Engineer: The target is a DUF402 domain-containing protein from the Terrabacteria group.

Target sequence: MELQENQYVYIQSYKHDGSLHRTWAMGYVLEANEKRIVAVTNRTLVSESDGRKWVTREPAICFFYPDKWYNVICMIRKTGIHYYCNLASPSIYDGEAIKNIDYDLDVKVSPTGKTMLLDEDEYEQHAREMAYSKALDRAIHKGLDRLMVDIRLRNSPFEHHEINALYERYLACMELEKKQ

Starting binder: MSEKERWIQKALESEDFFIDLQPELFTKNNKLSEEEAKKYDKLLDKVDAAIDKAEEDFTEENRKKVIEAFQELIDYAKKFSDLPLDERIEPLKQ

Analyst: All structures and binding effects discussed here are computed predictions, not experimental measurements.

Engineer: What do the binder edits P23Q and K28F do?

Analyst: The modelled interface improves, and this mutant becomes the parent sequence. In helix 1, binder position 28 trades a salt bridge with target Asp119 for aromatic packing against target Tyr84. Neither proline nor glutamine at 23 makes a lasting contact, though removing proline may steady the helix. Neither edit can be credited alone.

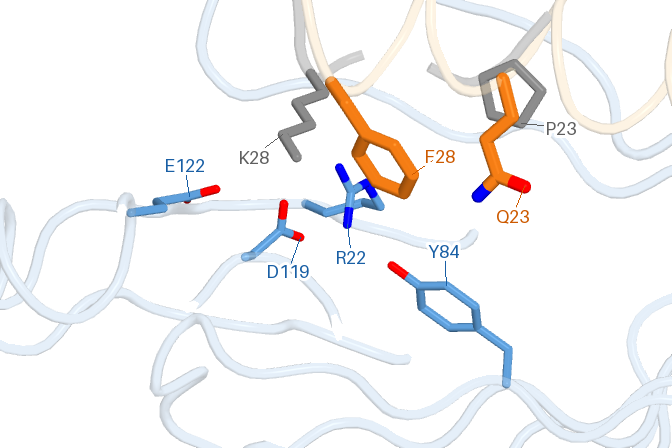
K28F and P23Q near target Tyr84 and Asp119, with old side chains gray, new ones orange and target residues blue. In every panel, a dashed line is a polar contact in that particular model; the discussion ignores those that don't recur across predictions.

Engineer: What about F28K with E34Q?

Analyst: Predicted affinity falls sharply, so the parent sequence stays. Binder Lys28 leaves target Tyr84 to pair with Asp106 and Asp119. In helix 2, binder Gln34 keeps the hydrogen bond to the target's Lys53 backbone, but loses glutamate's charge and its packing against target Arg52.

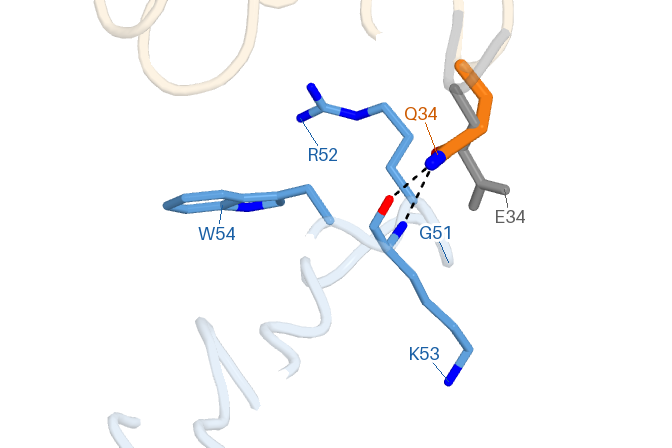
E34Q beside target Arg52 and Lys53.

Engineer: And L12H, E15F and D16N, all in helix 1?

Analyst: The predicted effect is strongly negative. Binder Asn16 still hydrogen-bonds to target Thr79, but loses aspartate's salt bridge to Arg77 and hydrogen bond to His82. Binder His12 rests against target Lys78, as leucine does, and also Thr79. Either side chain at 15 only grazes target Arg57.

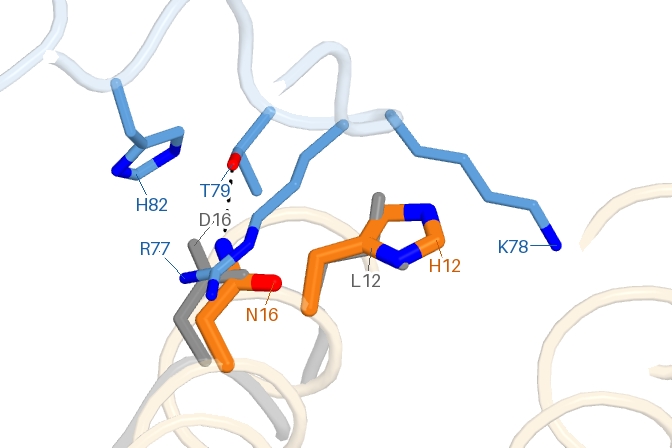
D16N and L12H with target Arg77, Lys78, Thr79 and His82.

Engineer: How do E15F, L32M and L44Y fare?

Analyst: They are predicted to be highly deleterious. In the parent sequence, binder Leu32 hydrogen-bonds through its backbone to target Arg52, and binder Leu44 lies against target Arg57. The mutant cannot be placed reliably on the target, so there are no new contacts to explain the loss.

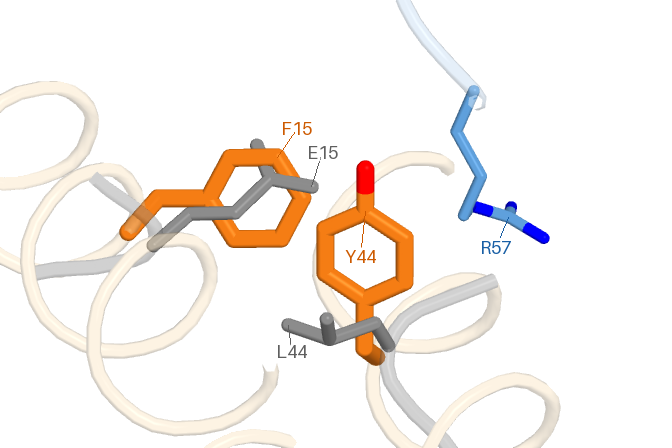
L44Y and E15F near target Arg57.

Engineer: What does E34A do alone?

Analyst: The modelled interface deteriorates greatly. Binder Ala34 loses both the packing against target Arg52 and the hydrogen bond to the Lys53 backbone. Glutamate's reach, and perhaps its charge, seem important for holding this target strand.

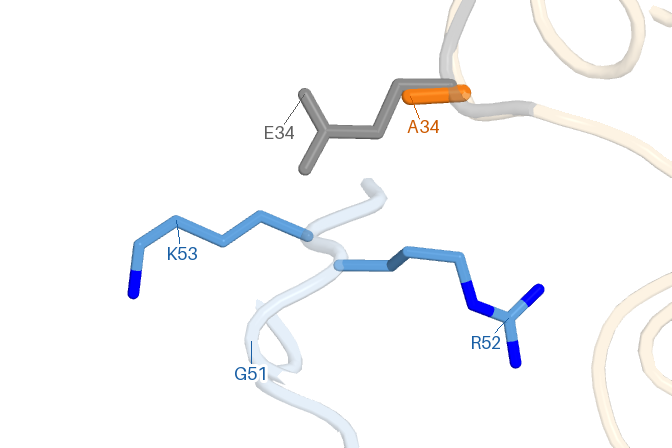
E34A with target Gly51, Arg52 and Lys53.

Engineer: And D16N alone?

Analyst: Predicted affinity falls steeply. Binder Asn16 keeps its hydrogen bond to target Thr79, but the links to Arg77 and His82 disappear. Asparagine is about the size of aspartate, which points to the missing charge as the cause.

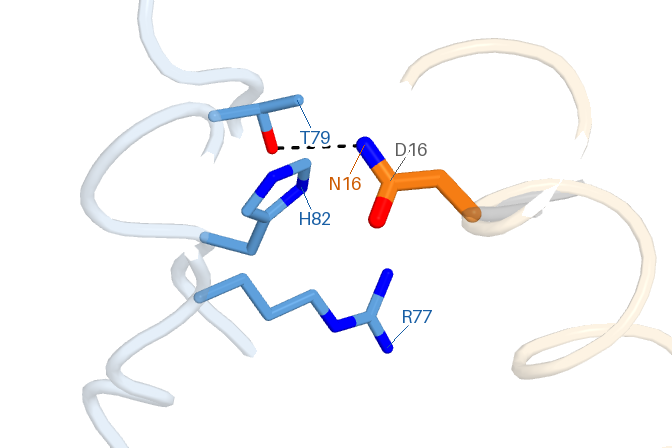
D16N with target Arg77, Thr79 and His82.

Engineer: What happens with I19S, E34Q and R88K?

Analyst: The predicted effect is very negative. In helix 1, binder Ser19 only brushes target Arg57 and Arg77, where isoleucine packs against them. Binder Gln34 again loses contact with target Arg52, while position 88 in helix 4 has no stable target contact either way. The losses at 19 and 34 may both contribute.

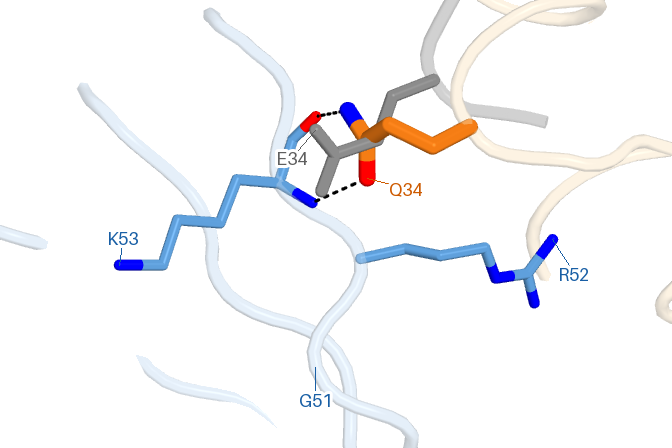
E34Q near target Gly51, Arg52 and Lys53.

Engineer: How about D20S with E34D?

Analyst: This mutant is predicted to be severely deleterious, and its placement is too uncertain to read contacts from. Serine removes the helix 1 charge that pairs with target Arg77 and Lys108. Aspartate keeps the charge at binder position 34 but shortens its reach. Either could matter.

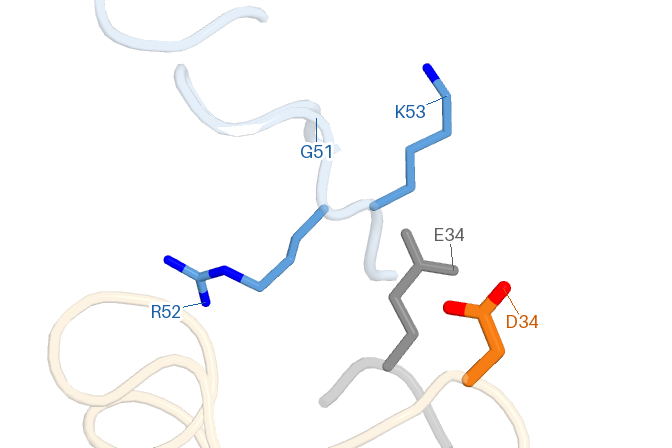
E34D beside target Gly51, Arg52 and Lys53.

Engineer: What comes of F28Y and L44F?

Analyst: The modelled interface deteriorates. Binder Tyr28 gives up the packing against target Tyr84 and only skims Arg22. In helix 2, binder Phe44 lies against target Arg57, as leucine does. Binder Glu34 also loses its packing against target Arg52, so the cost may be partly indirect.

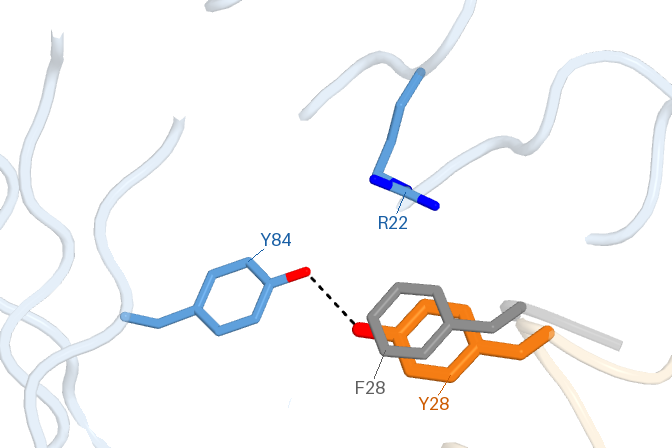
F28Y with target Arg22 and Tyr84.

Engineer: And N30K, in the loop after helix 1?

Analyst: Predicted affinity rises, and the edit joins P23Q and K28F in the parent sequence. Binder Asn30 hydrogen-bonds to target Asp50 and Arg52, whereas Lys30 makes only glancing contact with them and Ser49. The contacts don't explain the gain, although attraction to target Asp50 is possible.

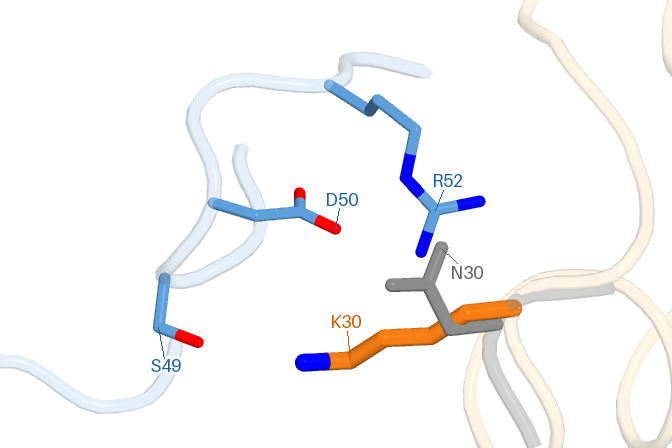
N30K near target Ser49, Asp50 and Arg52.

Engineer: What does D16N do in this parent sequence?

Analyst: Its predicted effect is negative. Binder Asn16 retains the hydrogen bond to target Thr79 but loses the salt bridge to Arg77 and the packing against Thr79 and His82. Again, this site appears to need the charge.

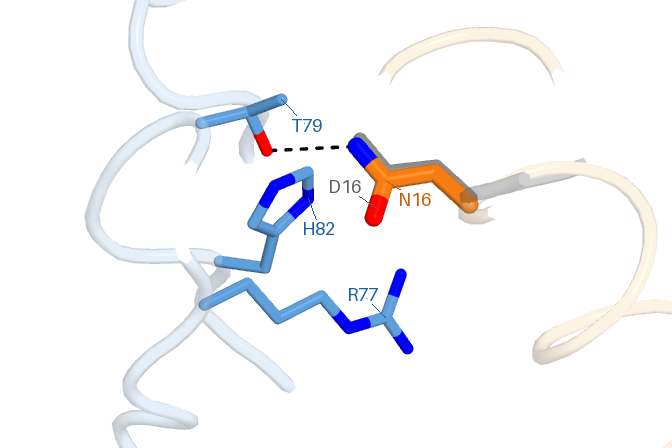
D16N beside target Arg77, Thr79 and His82.

Engineer: What about Q23F and F26W in helix 1?

Analyst: Predicted affinity falls. Binder Gln23 by now rests against target Trp54, and Phe23 adds target Tyr84. Binder Trp26 keeps phenylalanine's contacts with target Arg52 and Trp54 and adds Glu48 and Lys53. However, the backbone of binder Leu32 loses its hydrogen bond to target Arg52, so the extra bulk may displace the neighboring loop.

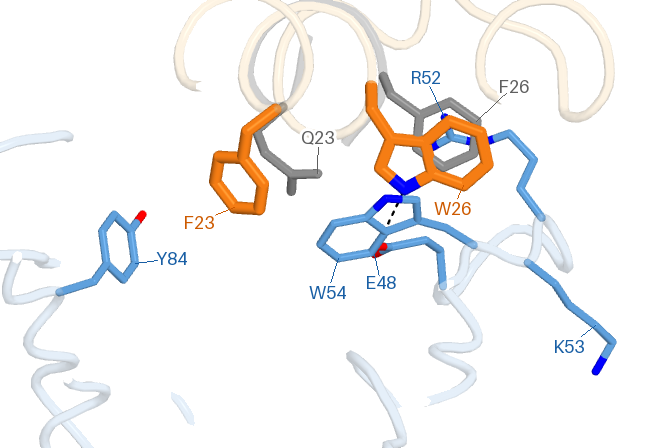
F26W and Q23F among target Glu48, Arg52, Trp54 and Tyr84.

Engineer: How do L12N, I19Y and T27H turn out?

Analyst: The modelled interface deteriorates badly. These helix 1 positions keep their packing partners, and binder His27 adds target Trp54. Elsewhere, binder Asp20 loses its salt bridge to target Lys108, and target Arg52 loses its bond to binder Leu32 while sitting near the like charge of binder Lys30. Those indirect shifts may be responsible.

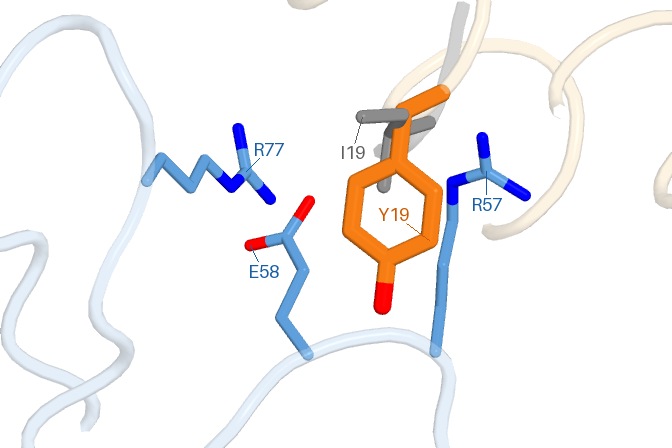
I19Y with target Arg57, Glu58 and Arg77.

Engineer: And D48E in helix 2?

Analyst: It is predicted to be neutral and is not carried forward. The binder's longer acid switches its salt bridge from target Lys78 to Arg57, apparently an even exchange.

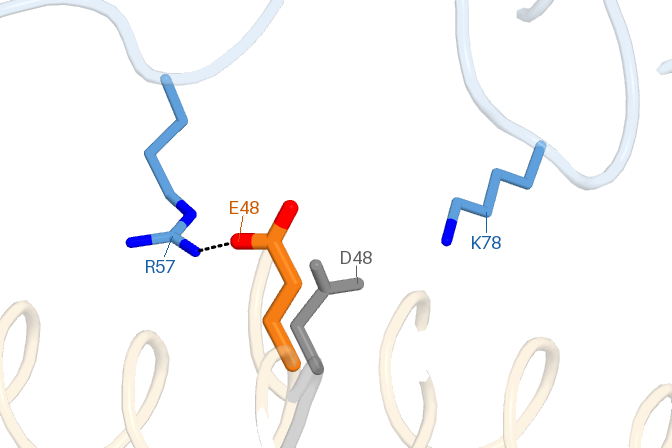
D48E with target Arg57 and Lys78.

Engineer: What happens with I19E, F28K and Y40F?

Analyst: The predicted effect is positive, making this mutant the parent sequence. Binder Glu19 keeps isoleucine's packing against target Arg57 and Arg77 and adds salt bridges to them, despite the nearby negative charge of target Glu58. Binder Lys28 pairs with target Asp106 and Asp119, where Phe28 by now only grazes Asp119. Position 40 in helix 2 makes no lasting target contact either way.

Better charge matching plausibly explains the gain, though no edit is isolated. The result also suggests that E34Q is the costly edit in its earlier pairing with F28K.

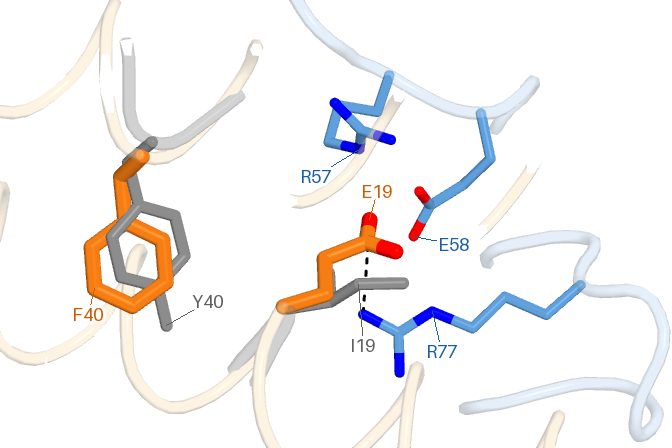
I19E and Y40F, shown with target Arg57, Glu58 and Arg77.

Engineer: How about D16E, F26L and D45Q?

Analyst: Predicted affinity falls substantially. Binder Glu16 preserves aspartate's contacts, but binder Leu26 loses target Arg52 and keeps only Trp54. In helix 2, binder Gln45 loses the salt bridge to target Arg57, and binder Glu19 loses its bridge to that arginine too. This suggests damage at 26 and 45, without showing that D16E is harmless.

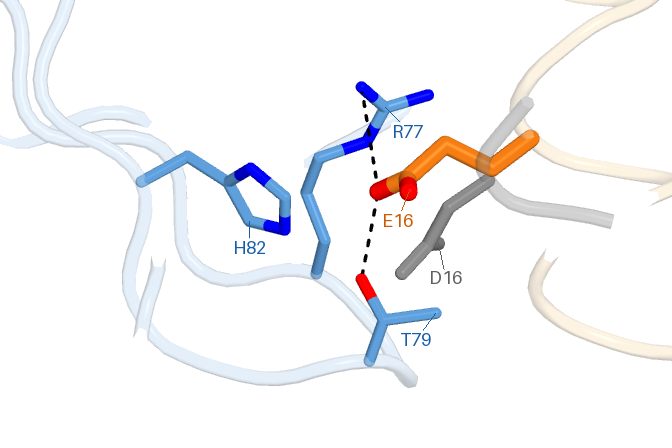
D16E near target Arg77, Thr79 and His82.

Engineer: What does D52W do?

Analyst: It is predicted to be strongly deleterious. In helix 2, binder Trp52 leans against target Lys78 in place of aspartate's salt bridge, and binder Asp16 loses its hydrogen bond to target His82. Packing seems a poor substitute for charge pairing here.

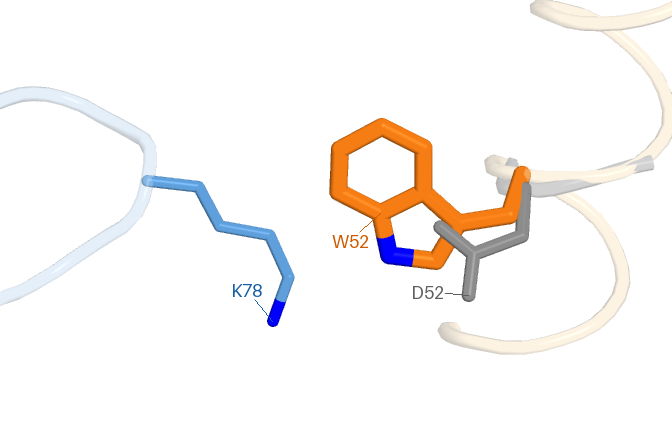
D52W beside target Lys78.

Engineer: Which design is best overall?

Analyst: The one carrying I19E, P23Q, N30K and Y40F, with position 28 back to lysine. Its modelled interface is greatly improved over the start and is predicted with confidence.

Final binder: MSEKERWIQKALESEDFFEDLQQELFTKNKKLSEEEAKKFDKLLDKVDAAIDKAEEDFTEENRKKVIEAFQELIDYAKKFSDLPLDERIEPLKQ

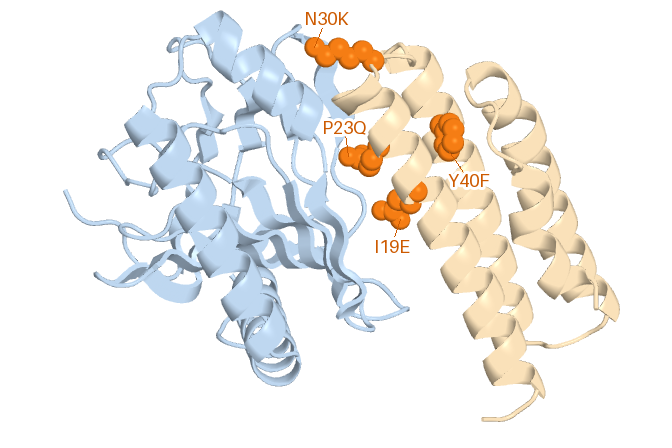
The final complex, with the target pale blue, the binder pale orange and side chains that differ from the start as orange spheres.

Engineer: What does this target want from a binder?

Analyst: The predictions favor acidic side chains facing target Arg57, Arg77 and Lys78. Single edits make the clearest case for binder Asp16 and Asp52, while binder Glu19, Asp20, Asp41, Asp45 and an acid at 48 extend that network. They also favor binder Glu34 along the target strand at Arg52 and Lys53.

With less certainty, since the evidence comes from combined edits, they favor binder Phe26 against target Arg52 and Trp54, and a loop that keeps the binder's Leu32 backbone bonded to target Arg52. Binder Lys28 fits target Asp106 and Asp119, though phenylalanine there also appears in an improved mutant. Lysine is preferred to asparagine at binder position 30, for unclear reasons.

The predictions argue against neutralizing binder Asp16, shortening or neutralizing Glu34, or trading the charge of Asp52 for bulk. Larger aromatic side chains also call for caution, because their added contacts may come at the expense of nearby polar bonds.